# Shaping a nanobody against a Herbaspirillum TIM barrel protein

The target is a xylose isomerase-like TIM barrel domain-containing protein from Herbaspirillum, or possibly one domain of it. The site is made mostly of loops, with a few residues from helices and strands.

Target sequence: MSPVLVAASAYGADLVRRVGHADLVHVVAAAGASGFEIRRELFNGAEDLPALRALLDQHKLYSVYSAPIEMFRADGKFDREQIETAMDEAQQIGARYLKVSLGHFSAASDLQSLLRFVSQAPVEVLLENDQTPQGGRLEPIVSFFSLCTGNGYAFGMTFDMGNWRWNGVDPELAARTLAPHVRYVHCKGVRDDKGRLKAVPLQAQDTDWQQPIAHFPKGILRAIEFPLVDSDLEEVTHRYVAMLAAV

Starting nanobody (VHH) sequence: EVQLQASGGGFVQPGGSLRLSCAASGANLRFYDKGWFRQAPGKEREFVSAIEGGAYGRHYYADSVKGRFTISRDNSKNTVYLQMNSLRAEDTATYYCAWSSSGRIEYGADYWGQGTQVTVSS

The predicted pose of the binder on its target:
Amino acid sequence: MSPVLVAASAYGADLVRRVGHADLVHVVAAAGASGFEIRRELFNGAEDLPALRALLDQHKLYSVYSAPIEMFRADGKFDREQIETAMDEAQQIGARYLKVSLGHFSAASDLQSLLRFVSQAPVEVLLENDQTPQGGRLEPIVSFFSLCTGNGYAFGMTFDMGNWRWNGVDPELAARTLAPHVRYVHCKGVRDDKGRLKAVPLQAQDTDWQQPIAHFPKGILRAIEFPLVDSDLEEVTHRYVAMLAAV
Amino acid sequence: EVQLQASGGGFVQPGGSLRLSCAASGANLRFYDKGWFRQAPGKEREFVSAIEGGAYGRHYYADSVKGRFTISRDNSKNTVYLQMNSLRAEDTATYYCAWSSSGRIEYGADYWGQGTQVTVSS
């Protein structure tokens, strides 16, 4: 069985901000998940990160720290200050990975400053394909990984199977192309709702979401990143944890 | 790609100790999960112990070795160790180190060493 994380956003921003990540650790653990993805944008200002780490450790849960920041600014420079702040928070949480976005990467970007930083970092930084034109298109991401590898750094990826649709990228092609870099998978369905794309729960009988995962190593970390609608949160979480663990 | 070199096996009497080492070459190795498996003749390969990558470094042990074996690492040397104490005849096996960049090692590993023989015999 493969390890499954729950992204905090699955429980909805209102609930998470009201009760805090720490109060949800019990639900995630009782549902049989292997980990919890902590989302900075869902903080309410009362966070105690060392206490959150202690709860995650008590329940033997992995954590991934997700921050909605870009590594490269619009001018192409490495945004060291933002990444340093997120790195400190990730370290306090005891996170396995710090998950961020690529941003405005090009051949002129200051890759060497990024590589010097991550080479000494205490937490592994993962690039996630996001929904933006700058951070969600296949070619800039492939170029980034190629240049990192050519400079002797094996940069890792969070592969979000649903985000590709915002930029018209085939998730199967992306998975085949990027598989050597993938460390962690965000799993969600995507539906067009009145001209807007939105994340939706996966269906067990639909194999389209399973095809990208087949390109990745067995036992790769994977996360529920779709709404877990109301009723018993532990029960609904358990059902989807079991479904994702079986793939 | 990662290349692994395991060493430290040998012959030891019951109750004795051995220390296995596994050195690796490759990029960003401090973030890899690292571990040990073993295979006795005629048996399936089984998980022994693992240490998570990154600074936090949680440790895991198979029930059969808890309290007797200790996993550790030296990131400056890209090396993982297995200290095996209070050895028993049933610990006799070829020991394989395994490294993984993309998941918990007890579910599978990306890279495997060639193995080192441990024989516990009177």

All structures here are models, and the effects on binding are computed estimates that no experiment has checked. Residues are numbered sequentially along each chain, not by an antibody scheme.

In the starting binder's CDR1, R30 hydrogen-bonds to the backbone of target V118, S119 and A121, and D33 forms a salt bridge with target R96. CDR2 meets target R53, D57 and Y62, while CDR3 reaches target R183, I220 and the N-terminus. Each mutant is made from, and compared with, the current lead, the best design so far.

## CDR3 and its partner loops, from target R183 to Y62

What does F31T/S101G/Y107F do to the starting design?

Result: The calculation strongly disfavors it. In the starting design, binder F31 rests against target V123 and E124, binder S101 against target R183, and binder Y107 against target M1, P3 and G219. The substitutions remove an aromatic ring, a small side chain and a hydroxyl, respectively. Lost packing is a plausible cause, but the mutant cannot be placed reliably on the target.

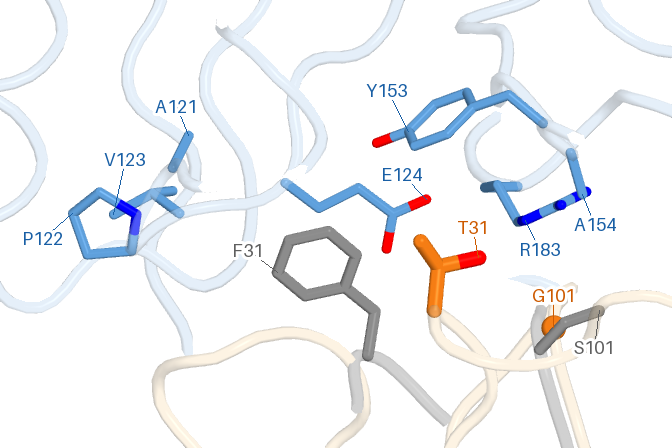
Binder F31T and S101G near target V123, E124 and R183, with old side chains gray, new ones orange and target residues blue. Here and below, any dashes link polar atoms that lie close in one sampled model; some don't hold up in repeat predictions, and the text doesn't count them.

How does Y56N/S102I compare with the starting design?

Result: It comes out ahead in the prediction and becomes the current lead. Binder Y56 lies against target R53 and D57, whereas the smaller N56 hydrogen-bonds to target R53 and the G94 backbone. At binder position 102, serine touches target R183 and I220, and isoleucine touches P217 and I220, nonpolar neighbors that should suit it. Either substitution could supply the gain.

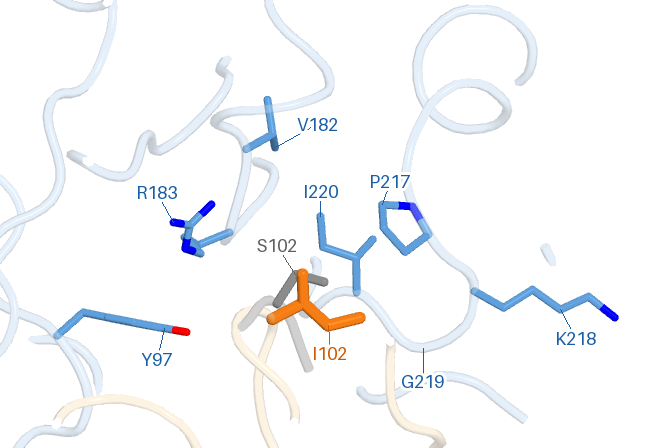
Binder S102I beside target R183, P217 and I220.

What happens with S101D/G103S?

Result: This mutant is far inferior by the score. In the current lead, binder S101 makes a backbone hydrogen bond to target R183, and binder G103 grazes target Y62, Y97 and L221. An aspartate near an arginine looks attractive, but no dependable pose emerges to show a pairing. The added charge or the loss of glycine's flexibility may disturb the loop.

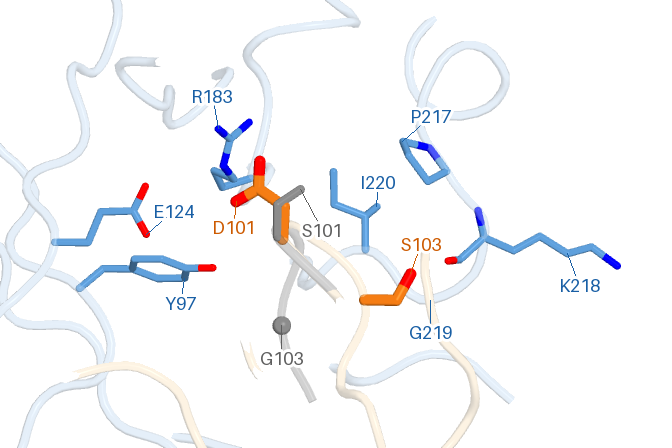
Binder S101D/G103S laid onto the earlier design's pose, near target Y97, E124 and R183.

Where does I102T/G103P rank?

Result: It comes out behind in the prediction. Binder P103 gains contact with target L221, but binder T102 leaves target P217 and I220 for R183. Farther off, binder N28 loses its hydrogen bond to the target A154 backbone. The lost nonpolar packing at position 102 may outweigh anything proline adds.

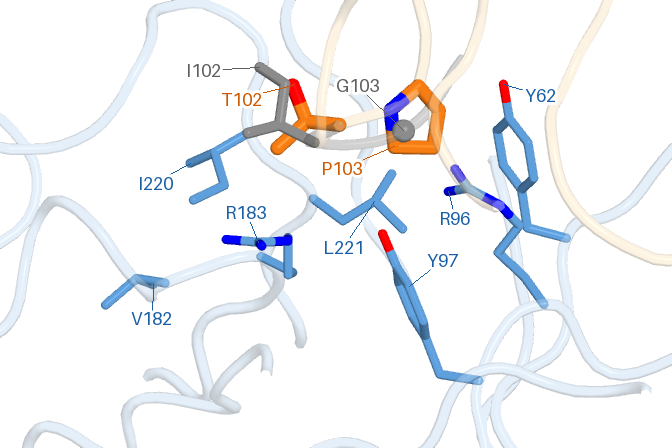
Binder I102T/G103P among target R183, I220 and L221.

How does I102T/R104G fare?

Result: The calculation disfavors it. Binder T102 touches target R183 and I220 but misses P217. Binder R104 no longer has a side chain to lay against target Y62, although the loop's backbone gains hydrogen bonds to target Y62 and Y97. These bonds apparently do not repay the lost packing.

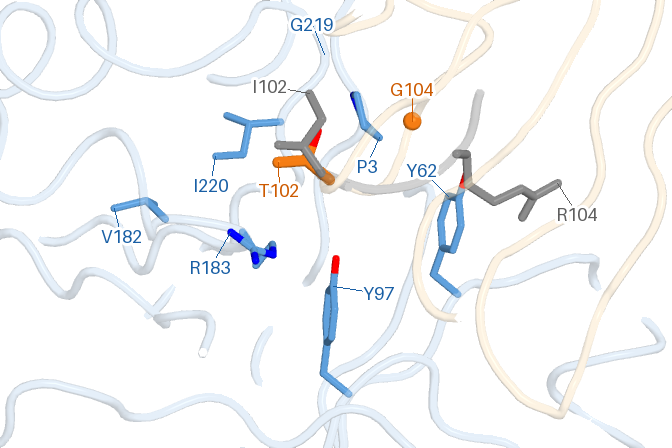
Binder I102T/R104G with target Y62, Y97, R183 and I220.

What follows from F31L/I102N?

Result: The mutant is inferior by the score. Binder L31 keeps the backbone hydrogen bond to target R96 and the contact with E124, but loses V123. Binder N102 retains target P217 and gives up I220. Both positions now touch less nonpolar surface, a likely reason for the decline.

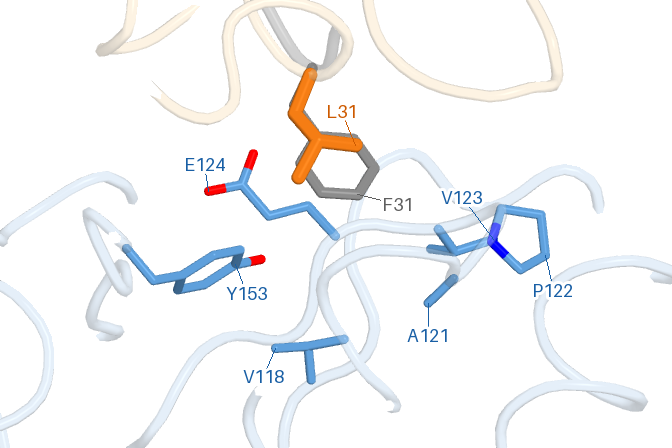
Binder F31L next to target P122, V123 and E124.

## The surface around target Y62 and R96

What is the effect of E52D/R58Y/G103P?

Result: The calculation favors it, and all three substitutions join Y56N/S102I in the current lead. Binder E52 merely leans on target R96, whereas the shorter D52 forms a salt bridge with it and hydrogen-bonds to target Y62. Binder R58 pairs with target D57 but sits near the like charge of target R53. Tyrosine removes that repulsion, lies against target K60, and hydrogen-bonds to D57 and the L61 backbone.

Binder P103 nestles among target Y62, R96, Y97 and L221, where glycine makes little contact. Proline also appears in the disfavored I102T/G103P, so its value may depend on its neighbors, and no single substitution can take the credit.

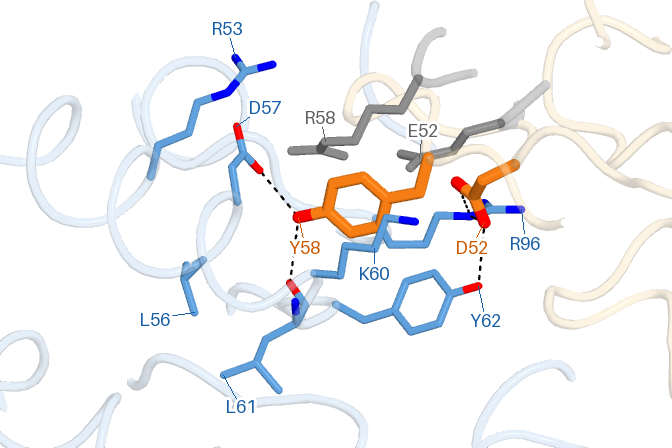
Binder R58Y and E52D facing target D57, K60, Y62 and R96.

How does the new lead respond to R30M/Y58M/P103V?

Result: The mutant falls far behind in the prediction. Methionine cannot reproduce the hydrogen bonds from binder R30 to the backbone of target V118, S119 and A121, and it finds no lasting contact. Binder M58 touches target K60 and Y62 without tyrosine's hydrogen bonds, and binder V103 loses target Y97. All three loops give something up, so the blame may be shared.

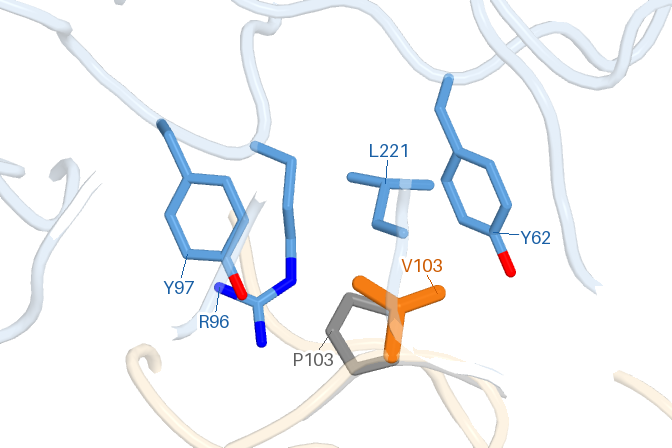
Binder P103V among target Y62, R96, Y97 and L221.

What does D52N/Y58I change?

Result: It is strongly disfavored by the calculation. Binder N52 is about the size of aspartate but neutral, and it loses both the salt bridge to target R96 and the hydrogen bond to Y62. Binder I58 touches only target K60. This suggests that charge at position 52, a broad ring at 58, or both matter here.

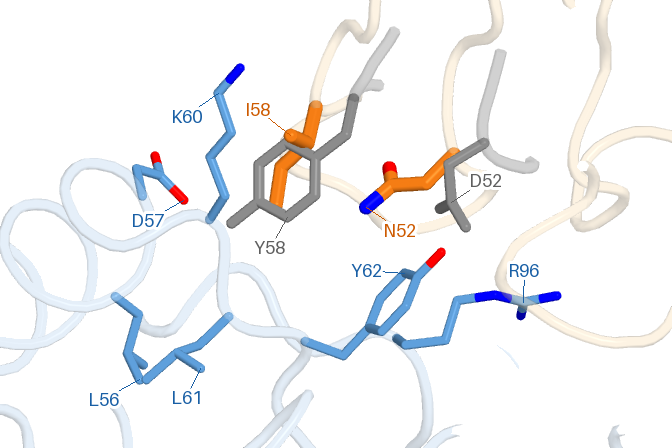
Binder Y58I and D52N near target D57, K60, Y62 and R96.

## CDR1 and CDR2 near target P122 and R96

How does N28V/F31W/A55V perform?

Result: It comes out behind in the prediction. Binder V28 loses asparagine's hydrogen bond to the target G152 backbone. Binder W31 adds a hydrogen bond to the target P122 backbone and reaches Y153, while binder V55 meets target G94. Nearby, binder R30 trades its bond to target V118 for one to Q120. With gains and losses mixed, the contacts do not clearly explain the outcome.

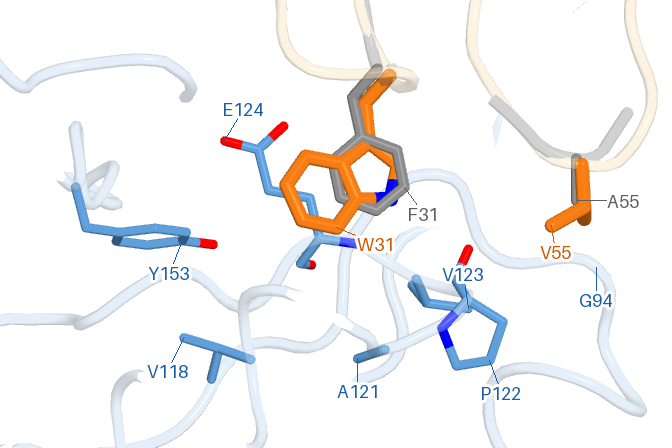
Binder F31W and A55V with target G94, P122, V123 and Y153.

What comes of G53F/A55E?

Result: By the score, it is far inferior. Both new side chains find partners: binder F53 lies against target R96, and binder E55 forms a salt bridge with target R53. However, binder D52 loses its salt bridge to target R96, and binder R30 its bonds to target V118 and S119. The added bulk seems to displace more valuable interactions than it creates.

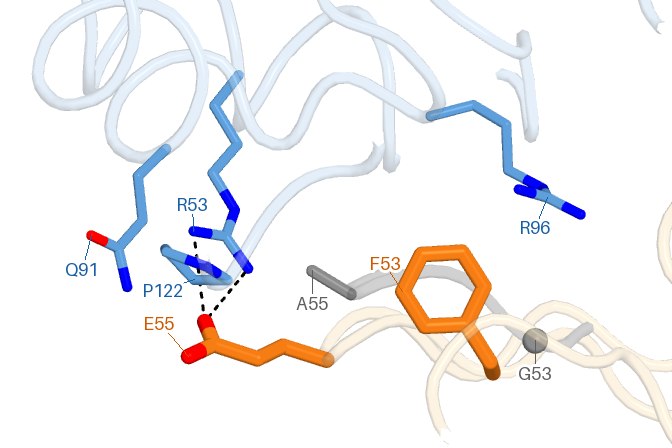
Binder A55E and G53F beside target R53, R96 and P122.

And what about G53R/G54R?

Result: The calculation disfavors it by a wide margin. Both binder glycines only brush target R96 in the current lead. Arginines would bring bulk and positive charge close to that positive side chain, although this remains an inference because the mutant's placement is uncertain.

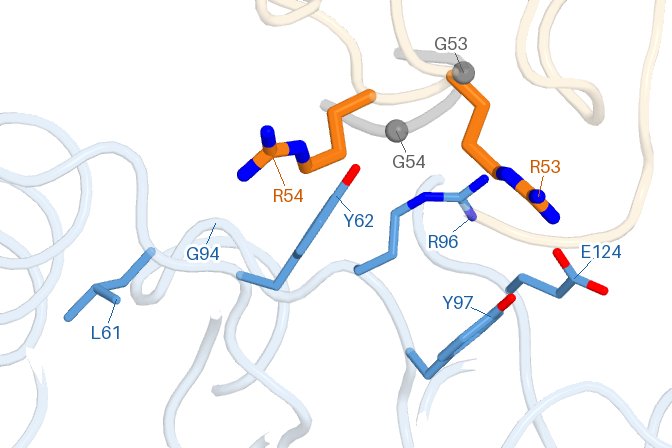
Binder G53R/G54R laid onto the earlier design's pose, near target Y62, G94 and R96.

## The target stretch from D57 to Y62

Where does Y58R/I102T stand against the current lead?

Result: It lands far behind in the prediction. Binder R58 only skims target K60 and Y62, without tyrosine's hydrogen bonds, and binder T102 holds no stable contact. Binder D52 and H59 also lose their hydrogen bonds to target Y62 and K60, respectively, suggesting that the loosening spreads beyond the substituted positions.

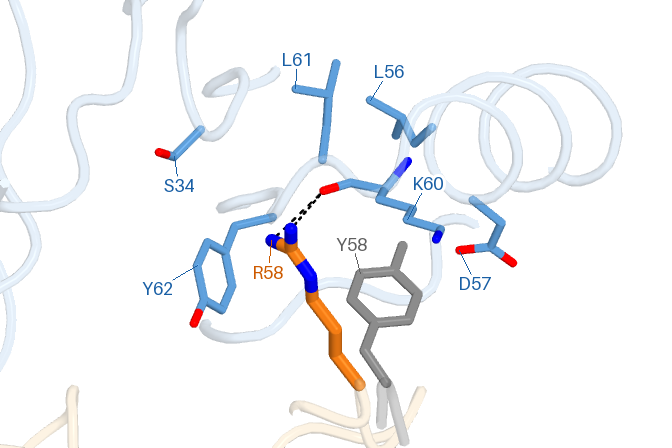
Binder Y58R alongside target D57, K60, L61 and Y62.

What is the outcome for N28D/Y58F?

Result: It is far inferior by the score, and the model yields no trustworthy pose. In the current lead, binder N28 hydrogen-bonds to the target G152 backbone, and aspartate could not replace it as a donor. Binder F58 lacks the hydroxyl available to Y58 for bonding with target D57 and L61. This mutant alone cannot separate the two effects.

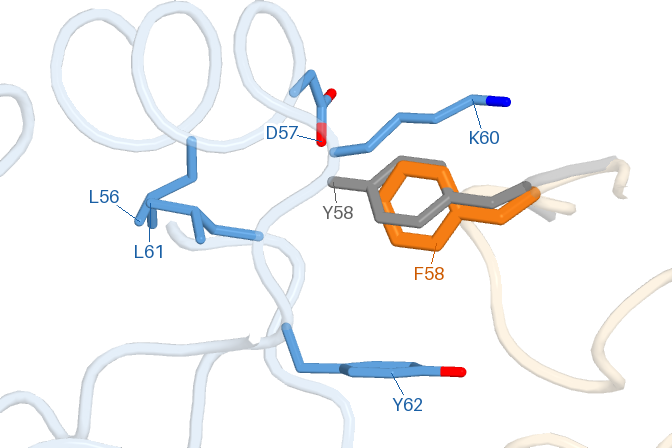
Binder Y58F laid onto the earlier design's pose, near target D57, K60 and Y62.

How does Y58F/S101K compare?

Result: It is superior by the score and becomes the current lead. Binder F58 gives up tyrosine's hydrogen bonds but lies along target K60, L61 and Y62. Binder K101 rests against target R183, which serine hardly touches in the preceding lead. Since both are positive, lysine's long hydrocarbon stem may provide the useful contact. Binder R30 and framework Y60 also gain packing against target Q120 and K60, respectively.

Phenylalanine is therefore acceptable at position 58 in this setting, which casts suspicion on N28D in the previous mutant. It does not establish which substitution brings the gain here.

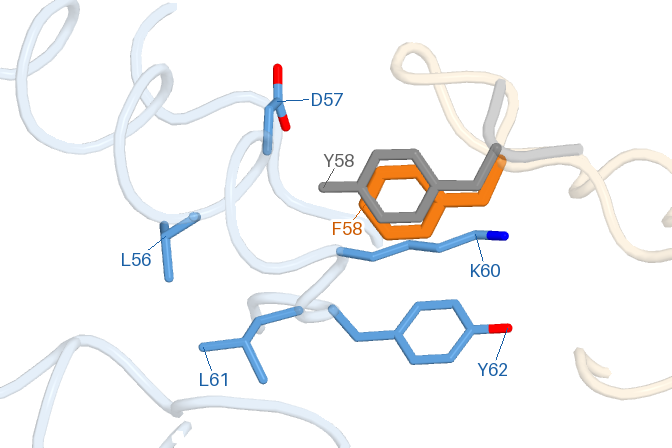
Binder Y58F with target K60, L61 and Y62.

What does D52E/F58R/R104G do?

Result: The calculation strongly disfavors it. Binder E52 keeps aspartate's charge yet loses the salt bridge to target R96 and the hydrogen bond to Y62, so side-chain length appears to matter. Binder R58 pairs with target D57 but forfeits the ring's packing. Binder G104 exchanges side-chain contacts with target P3 and Y62 for a backbone hydrogen bond to Y62.

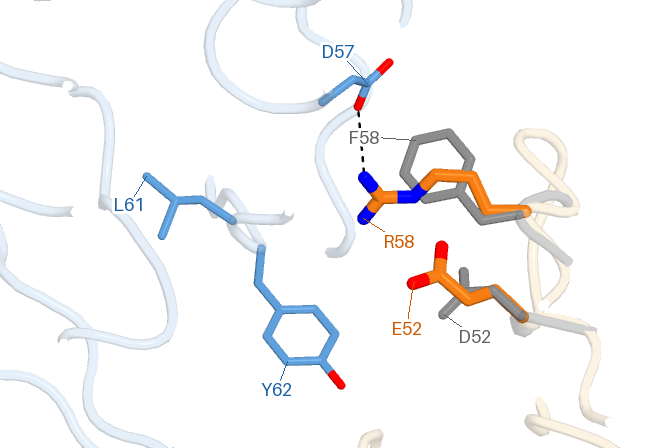
Binder F58R and D52E near target D57, L61 and Y62, with the old binder laid onto the new pose.

## The whole interface

The best design carries E52D/Y56N/R58F/S101K/S102I/G103P. It comes out far ahead of the start in the prediction, with a confidently modeled interface.

Final sequence: EVQLQASGGGFVQPGGSLRLSCAASGANLRFYDKGWFRQAPGKEREFVSAIDGGANGFHYYADSVKGRFTISRDNSKNTVYLQMNSLRAEDTATYYCAWSKIPRIEYGADYWGQGTQVTVSS

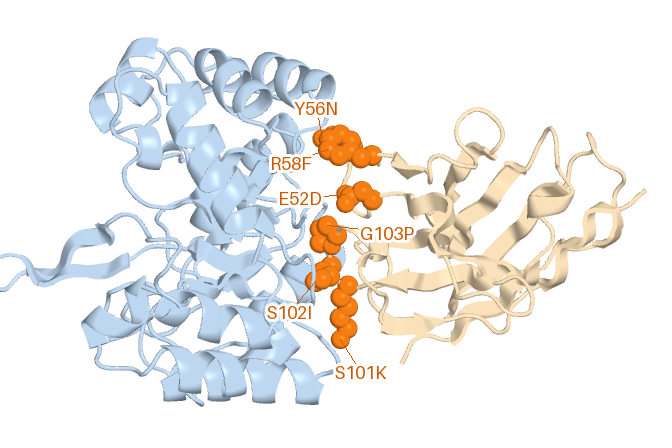
The final complex, with the target pale blue, the binder pale orange and the side chains that differ from the start as orange spheres.

The predictions favor a binder that surrounds target Y62 and R96. On the binder, that means a short acid at 52 alongside the retained D33, an aromatic ring at 58 and proline at 103. A small polar side chain at binder 56 suits target R53 and G94. Toward target R183, P217 and I220, the preferred binder combination is lysine at 101 and nonpolar isoleucine at 102. Binder N28, R30 and F31 are kept for their hydrogen bonds and packing, as are R104 and Y107 near the target's N-terminus.

The predictions disfavor binders with bulky residues replacing G53 or G54, small polar residues at 102, nonaromatic residues at 58, glycine or aspartate at 101, or glycine at 104. Because the substitutions come in groups, each preference is an inference. Overall, the calculation favors preserving this network of packing and hydrogen bonds over adding a salt bridge or hydrogen bond at its expense.